# Mutating a minibinder against a flavin reductase family protein

The surface covered by this binder runs from a helix near the target's N terminus, across strands bearing tyrosines and a histidine, to a short helix and a loop of glycines and basic residues. The target is a flavin reductase family protein from Emcibacteraceae, and the binder is a helical minibinder of 88 residues.

Target sequence: MMEKALAGAMRRYASSVSVVSCRDRDGNCYAVTATAVSSVSFDPPSMLVCLNRKTALADVLVKVEEFAINFLNSNQVAVSNDCAGGRKAGERVEAENWNMEGDGTPTLKGAQAVILCRRTENHTYGSHEIFIGDVVDVEIEEKVDPLIYLNGQYGTFSPFPAAE

Starting binder sequence: MLDKLMDLRIENEGSMALDQAISVVEKVENGEILTEANVEALEVAIAYAKNKLDDPDTENVESFEFFLPFFKELLAYVEEQVAAQAAQ

This is the structural model for those sequences.
């Protein structure tokens, strides 16, 4: 009963779509679509992500320190769907869409922003793990054109028209 | 049908793939204009259901076995509607 009420409320909550990415110690890459992403503080600059503990990425991120939060561009619906379960976990990060060379954290090409974080804390609550990370690096695309998710649908942002 | 799909979404931690399928069902029931985005939503829901059925840890096997053919039938219907609308 309460679960359905909360689910209904959350369908009214417009979100910017992100994909969280990381690399394990064996060099395998992981990505998962997330909307439970927030800034925490600017002292220090820090981010929060909330991930289902059953995801492969959550298991990796409790062990490794580095992850990226990739804010999606409005033309990246396919990446969002792939990382939300449209592709199996081991098939999501690939060279066409991702910068994945070397030993670093994979990052999404063409993203609205890429925020590289070092995990400093993680906390279990219910079915989810809450990760807090200090911001290590930020890359920003000049044109603001984010992928938005609302009421089970993707969309774009359209500001109110200029004053008439 | 919609209520059972909403239960499955909750049981699967608010899956975006299932959430998108719920939105397509709602649009169809309300007689709303259907789009290529709705086709894509059902394609990802089908892929998600297939992946869940391939996963030995999946707890809702019977529900996914029920919804996979339903999503495929709904996809065919939505594709026909989108094509008919484009021809107008």
């Amino acid at each position: 009963m309460m679960e359905k009420a909360l689910a209904g409320a959350m369908r009214r909550y417009a979100s910017s779509v992100s994909v969280v990415s990381c690399r394990d110690r064996d060099g395998n890459c992981y990505a998962v679509t997330a909307t439970a992403v927030s800034s925490v503080s600017f002292d220090p600059p820090s981010m929060l992500v909330c991930l289902n503990r059953k995801t492969a990425l959550a298991d990796v991120l409790v062990k490794v320190e580095e992850f990226a939060i990739n804010f999606l561009n409005s033309n990246q619906v396919a990446v969002s769907n792939d990382c939300a379960g449209g592709r199996k976990a081991g098939e999501r990060v690939e060279a066409e869409n991702w910068n994945m060379e070397g030993d670093g954290t994979p990052t999404l090409k063409g993203a609205q922003a890429v925020i590289l974080c070092r995990r400093t804390e993680n906390h279990t609550y219910g079915s989810h793990e809450i990760f807090i990370g200090d911001v290590v690096d930020v890359e920003i695309e000049e044109k603001v054109d984010p992928l938005i998710y609302l009421n089970g649908q993707y969309g774009t942002f359209s500001p109110f028209p200029a004053a008439e | 049908m919609l209520d059972k799909l909403m239960d499955l979404r909750i049981e699967n931690e608010g899956s975006m793939a299932l959430d998108q399928a719920i939105s397509v069902v709602e649009k169809v029931e309300n007689g709303e204009i259907l789009t290529e985005a709705n086709v894509e939503a059902l394609e990802v829901a089908i892929a998600y259901a297939k992946n869940k059925l391939d996963d030995p840890d999946t707890e809702n096997v019977e529900s996914f076995e029920f919804f996979l053919p339903f999503f495929k039938e709904l996809l065919a219907y939505v594709e026909e509607q989108v094509a008919a609308q484009a021809a107008q």

Every structure and outcome described here comes from computation, and none has been measured. Each round makes a mutation in the parent sequence, meaning the best design so far, and compares the result with that parent.

## Round 1: V44Q

V44, in the binder's third helix, rests against target N81. Replacing it with glutamine is predicted to be harmful.

Q44 still meets N81, and binder M16 gains a contact with target A84, but the new amide finds no hydrogen-bond partner on the target. A polar group costs energy to strip of water, so it may suit this spot less well than a hydrocarbon. The parent keeps V44.

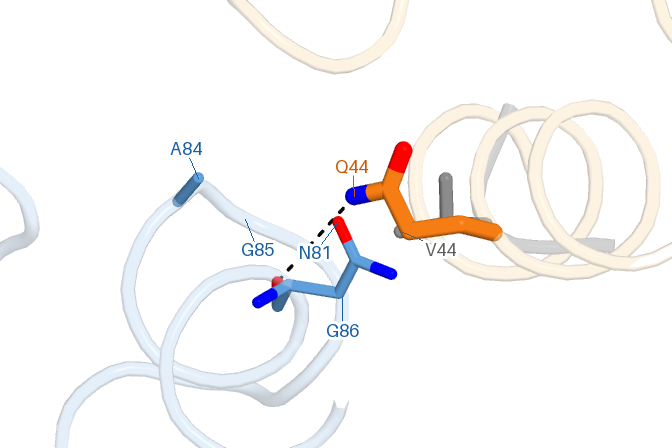
V44Q beside target N81, A84, G85 and G86, with the old side chain in gray, the new one in orange and the target's residues in blue. The close-ups each come from a single predicted structure, whose polar contacts are dashed; the text goes by what most predictions agree on, which may be fewer bonds.

## Round 2: E13D

E13 lies in the loop between the binder's first and second helices, where it leans on target N52 and hydrogen-bonds to target S127. The change to aspartate, which keeps the charge on a shorter side chain, is predicted to be helpful.

D13 stays against N52 and exchanges the S127 bond for hydrogen bonds to target N52 and H128. The longer glutamate may fit this site awkwardly, so the gain could come from its removal and need not reflect the new bonds. E13D enters the parent sequence.

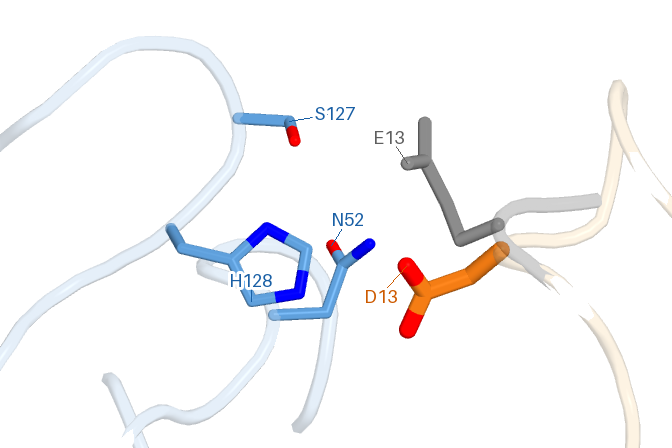
E13D with target N52, S127 and H128.

## Round 3: R9Y

Binder R9, in the first helix, holds its positive charge close to that of target R11. Tyrosine in its place is predicted to be harmless, with no clear gain.

Y9 only grazes target A7 and R11. Elsewhere, binder I10 reaches A7, while binder D19 loses its backbone hydrogen bond to R11 and gains one to the backbone of target G152. Either the repulsion between the arginines is mild or these shifts offset its removal. R9 stays.

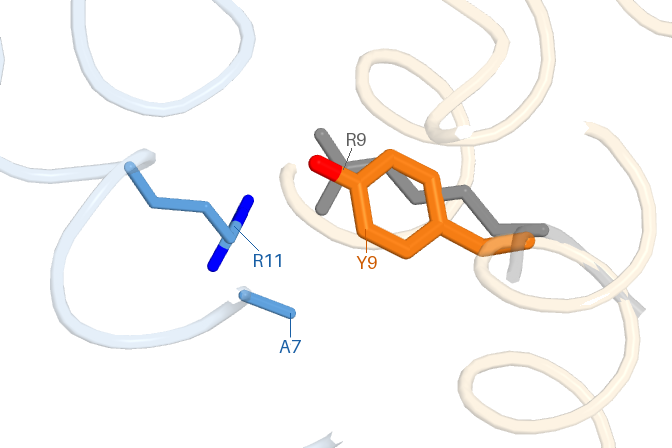
R9Y near target A7 and R11.

## Round 4: D3E

D3, early in the binder's first helix, forms a salt bridge with target K4 in the starting design but only brushes it in the current parent. Lengthening it to glutamate is predicted to be neutral.

E3 restores the salt bridge, while binder N51 loses a hydrogen bond to the backbone of target G86. An ion pair at the edge of an interface competes with water, which may explain the lack of benefit. The mutation is not kept.

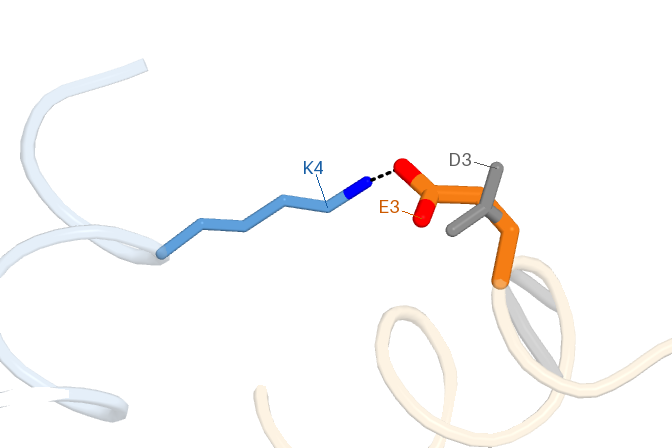
D3E and target K4.

## Round 5: A47F

The small A47, in the binder's third helix, sits against target G86. A phenylalanine here is predicted to be harmful.

The ring touches G86 and target R87, but one turn along the helix, binder N51 loses its hydrogen bonds to the backbone of target G85 and G86 and its contact with target K88. The bulky group probably props the helix away from this loop, costing more than it adds. The parent retains alanine.

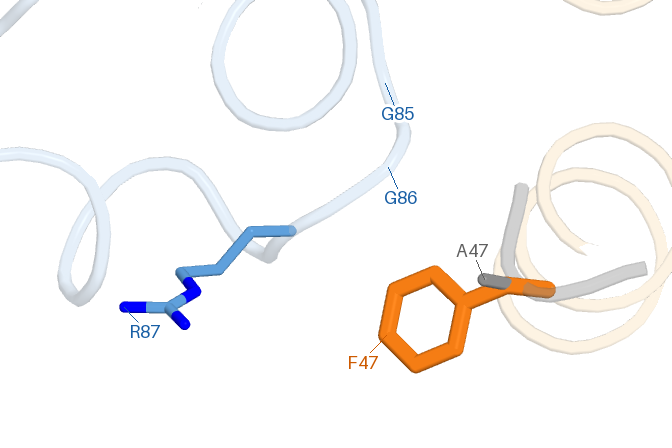
A47F against target G85, G86 and R87.

## Round 6: E59L

E59, in a binder loop after the third helix, makes only glancing contact with target K54. Exchanging it for leucine is predicted to make no real difference.

L59 is just as loosely engaged with K54. The position seems too peripheral for either a charge or a hydrophobic group to count, and E59 remains.

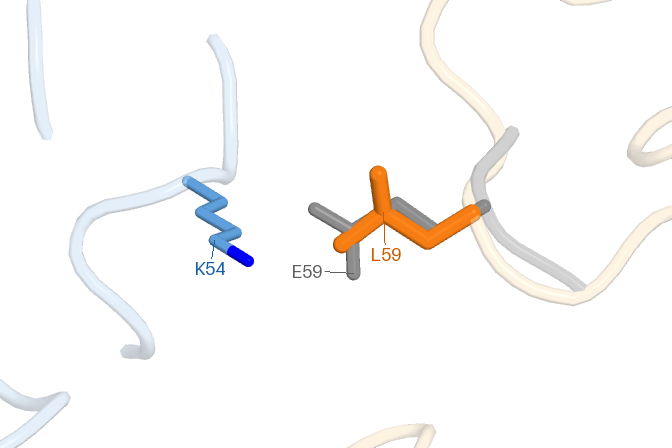
E59L near target K54.

## Round 7: D19V

D19, in the binder's second helix, forms a salt bridge and a backbone hydrogen bond with target R11, as well as a hydrogen bond to target Y149. Mutation to valine is predicted to be severely harmful.

The binder can no longer be placed reliably on the target, so there are no new contacts to interpret. Valine can neither pair with arginine nor accept a hydrogen bond from tyrosine, and the likely inference is that the carboxylate anchors the helix between these partners. D19 is preserved.

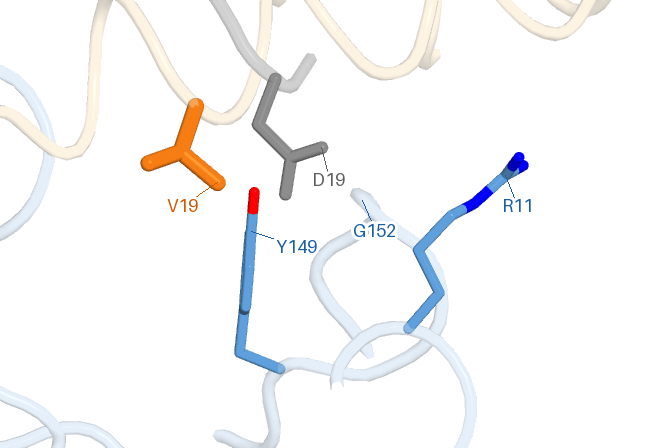
D19V with target R11, Y149 and G152.

## Round 8: D13G

Binder D13, introduced in round 2, hydrogen-bonds to target N52 and H128. Removing its side chain by mutation to glycine is predicted to be harmless.

G13 scarcely reaches either residue, and binder D3 regains its salt bridge with target K4. Since glycine does about as well as aspartate, the hydrogen bonds appear dispensable, and the earlier gain may owe more to losing the long glutamate. Glycine's flexibility could also compensate in a loop. With no improvement, D13 stays.

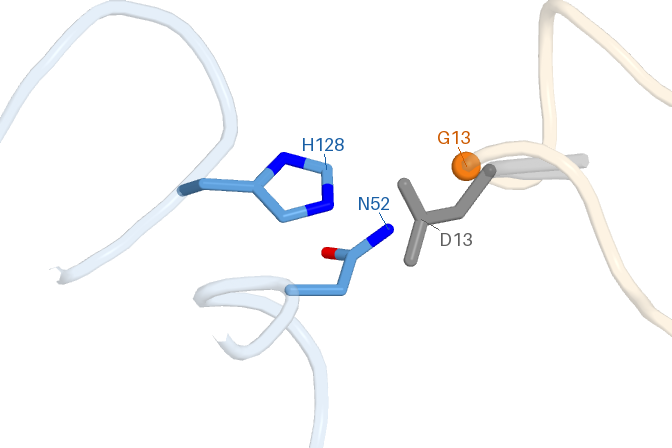
D13G beside target N52 and H128.

## Round 9: K27P

K27, in the binder's second helix, lightly touches target Q153. The proline substitution is predicted to be harmful.

P27 has no lasting contact with the target, although binder E59 picks up a salt bridge with target K54. Losing so faint a contact hardly explains the result. More probably proline, which lacks the amide hydrogen needed for helical hydrogen bonding, distorts the helix that carries binder D19, S23 and E26. The parent keeps K27.

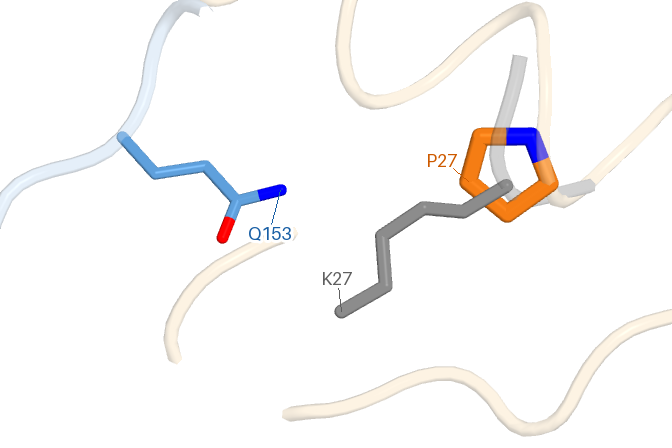
K27P near target Q153.

## Round 10: E26Q

Binder E26, also in the second helix, joins D19 in forming a salt bridge with target R11. Converting its acid to an amide is predicted to be harmless.

Q26 hydrogen-bonds to the same arginine. With D19 still supplying a negative charge, a neutral polar partner appears sufficient here. It offers no advantage, however, and E26 is retained.

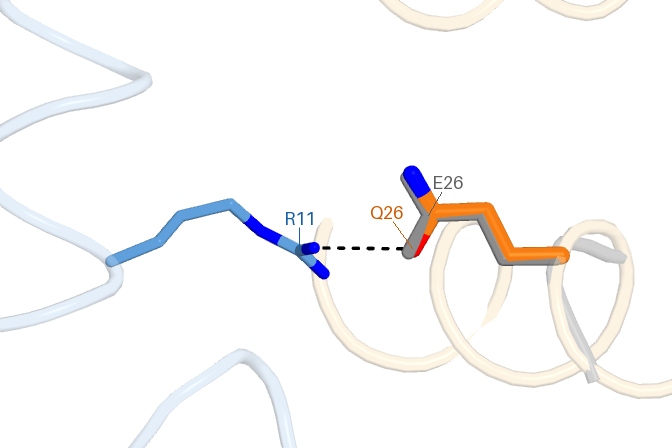
E26Q and target R11.

## Round 11: D3K

Binder D3 is again the site, with its faint contact to target K4. Reversing the charge with lysine is predicted to have little effect.

K3 makes no persistent contact with the target, and its flexible side chain can presumably turn toward water. Aspartate, glutamate and lysine all fare alike, suggesting that this position contributes little. The parent is unchanged.

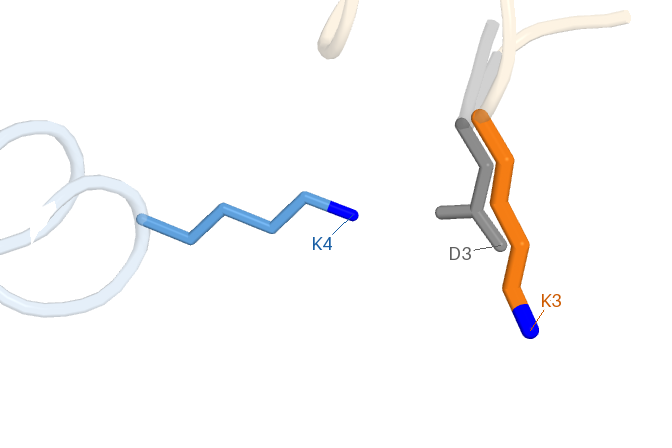
D3K near target K4.

## Round 12: D7N

D7, in the binder's first helix, forms a salt bridge with target K4. Asparagine, similar in shape but uncharged, is predicted to be a harmless replacement.

N7 hydrogen-bonds to K4, and binder D3 now forms a salt bridge with that lysine. K4 seems able to accept various polar partners with little consequence. D7 remains in the parent.

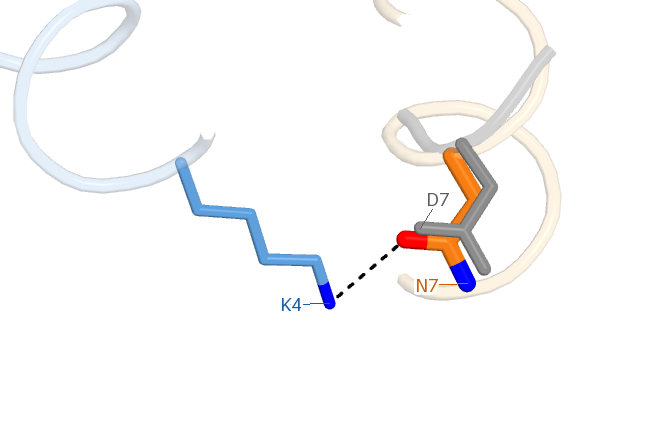
D7N and target K4.

## Round 13: V44L

Binder V44 lies against target N81. For the somewhat larger leucine, the predicted effect is neutral.

L44 still contacts only N81, while binder Q20 gains a contact with target Y149 and a hydrogen bond to target Y154. Leucine avoids the polar amide of glutamine, which may be why it is tolerated, but it reaches no new target residue. Valine stays.

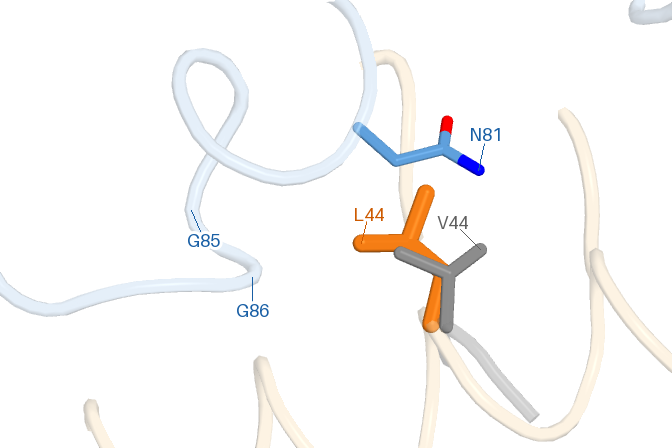
V44L beside target N81, G85 and G86.

## Round 14: D7S

This mutation replaces binder D7, the salt-bridge partner of target K4, with the smaller serine. It is predicted to be harmless.

S7 hydrogen-bonds to K4, and binder I10 gains a contact with target A7. This time D3 forms no substitute salt bridge, which strengthens the inference that a hydrogen bond to K4 serves about as well as an ion pair. The mutation is not carried forward.

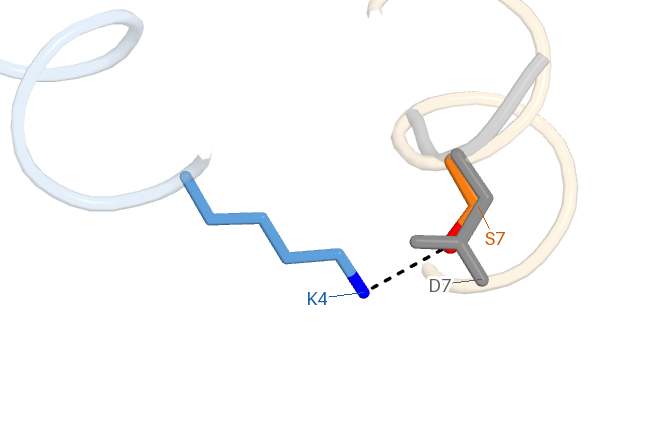
D7S and target K4.

## Round 15: D54E

D54, in the binder's third helix, lies against target K88 and forms a salt bridge with it. Extending it to glutamate is predicted to leave binding essentially unchanged.

E54 keeps the salt bridge but gives up the close packing. The flexible lysine can probably accommodate an acid of either length. The parent keeps D54.

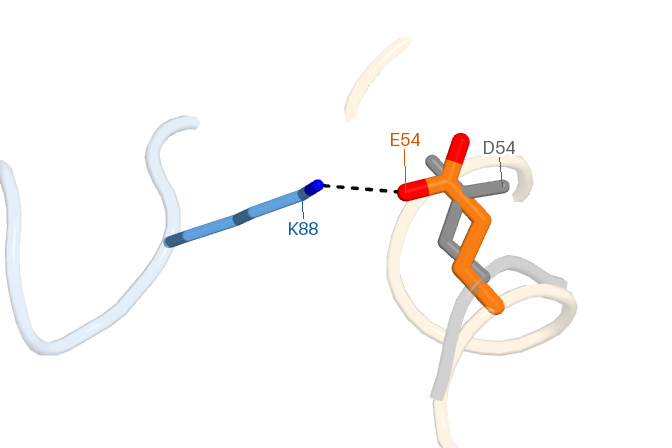
D54E and target K88.

## Round 16: V44F

Binder V44, whose contact is with target N81, now becomes phenylalanine. The mutation is predicted to be helpful.

F44 spreads across target N81, A84 and G86. Binder M16 gains a contact with A84, and binder Q20 meets target Y149 while losing its hydrogen bond to N81. Those added contacts also appear with V44Q and V44L, respectively, so the ring itself is the likelier source of the gain. Alanine and glycine leave a shallow surface that a broad nonpolar group can cover, and position 44 seems to have room that position 47 lacks. V44F joins the parent sequence.

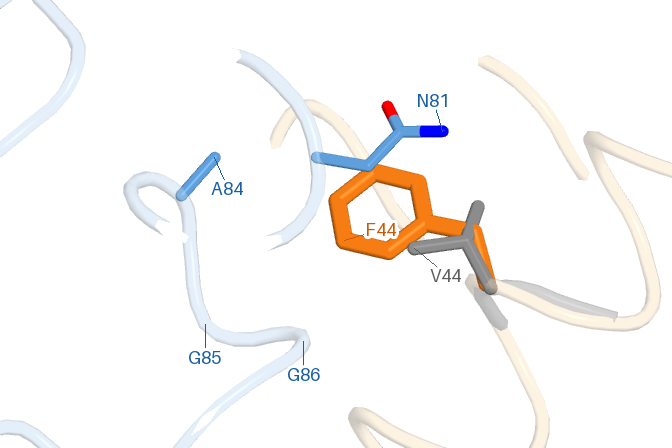
V44F against target N81, A84, G85 and G86.

## The design with E13D+V44F

The best design carries E13D+V44F. It is predicted to bind far better than the starting sequence, and its interface is modelled with confidence.

Final binder sequence: MLDKLMDLRIENDGSMALDQAISVVEKVENGEILTEANVEALEFAIAYAKNKLDDPDTENVESFEFFLPFFKELLAYVEEQVAAQAAQ

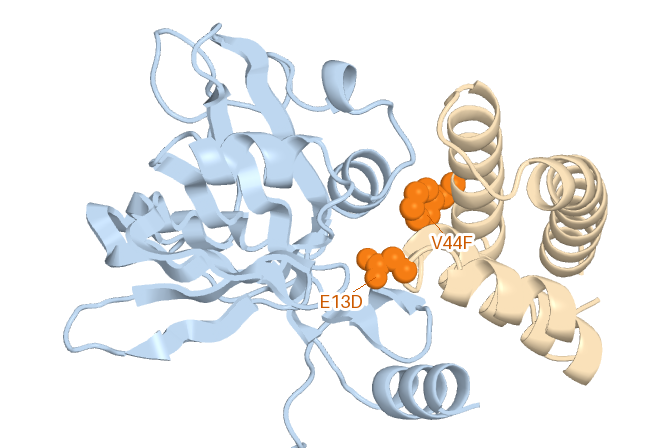
The whole final complex, with the target in pale blue, the binder in pale orange and the side chains changed by E13D+V44F as orange spheres.

## What this target wants from a binder

Above all, the predictions favor keeping aspartate at binder position 19, where it engages target R11 and Y149. They also favor a broad aromatic side chain at 44, covering target N81, A84 and G86, and a small one at 47, which appears to let binder N51 reach the backbone of the target's glycine loop. At position 13, beside target N52 and H128, aspartate does better than glutamate, and glycine serves about as well.

The rest of the modelled interface includes binder M16 and Q20 against target Y149 and Y154, S23 bonded to target R11 and N151, I10 against target E3 and K4, and Y48 against target G85. Like N51, these residues are never mutated, so their importance is inferred only from their contacts.

Other positions appear more forgiving. Neutral hydrogen-bonding residues can replace the acids at binder 7 and 26, either acid works at 54, and the changes tried at 3, 9 and 59 matter little. What the predictions disfavor is valine in place of the carboxylate at 19, a bulky ring at 47, a polar amide at 44, and proline at 27 in the second helix.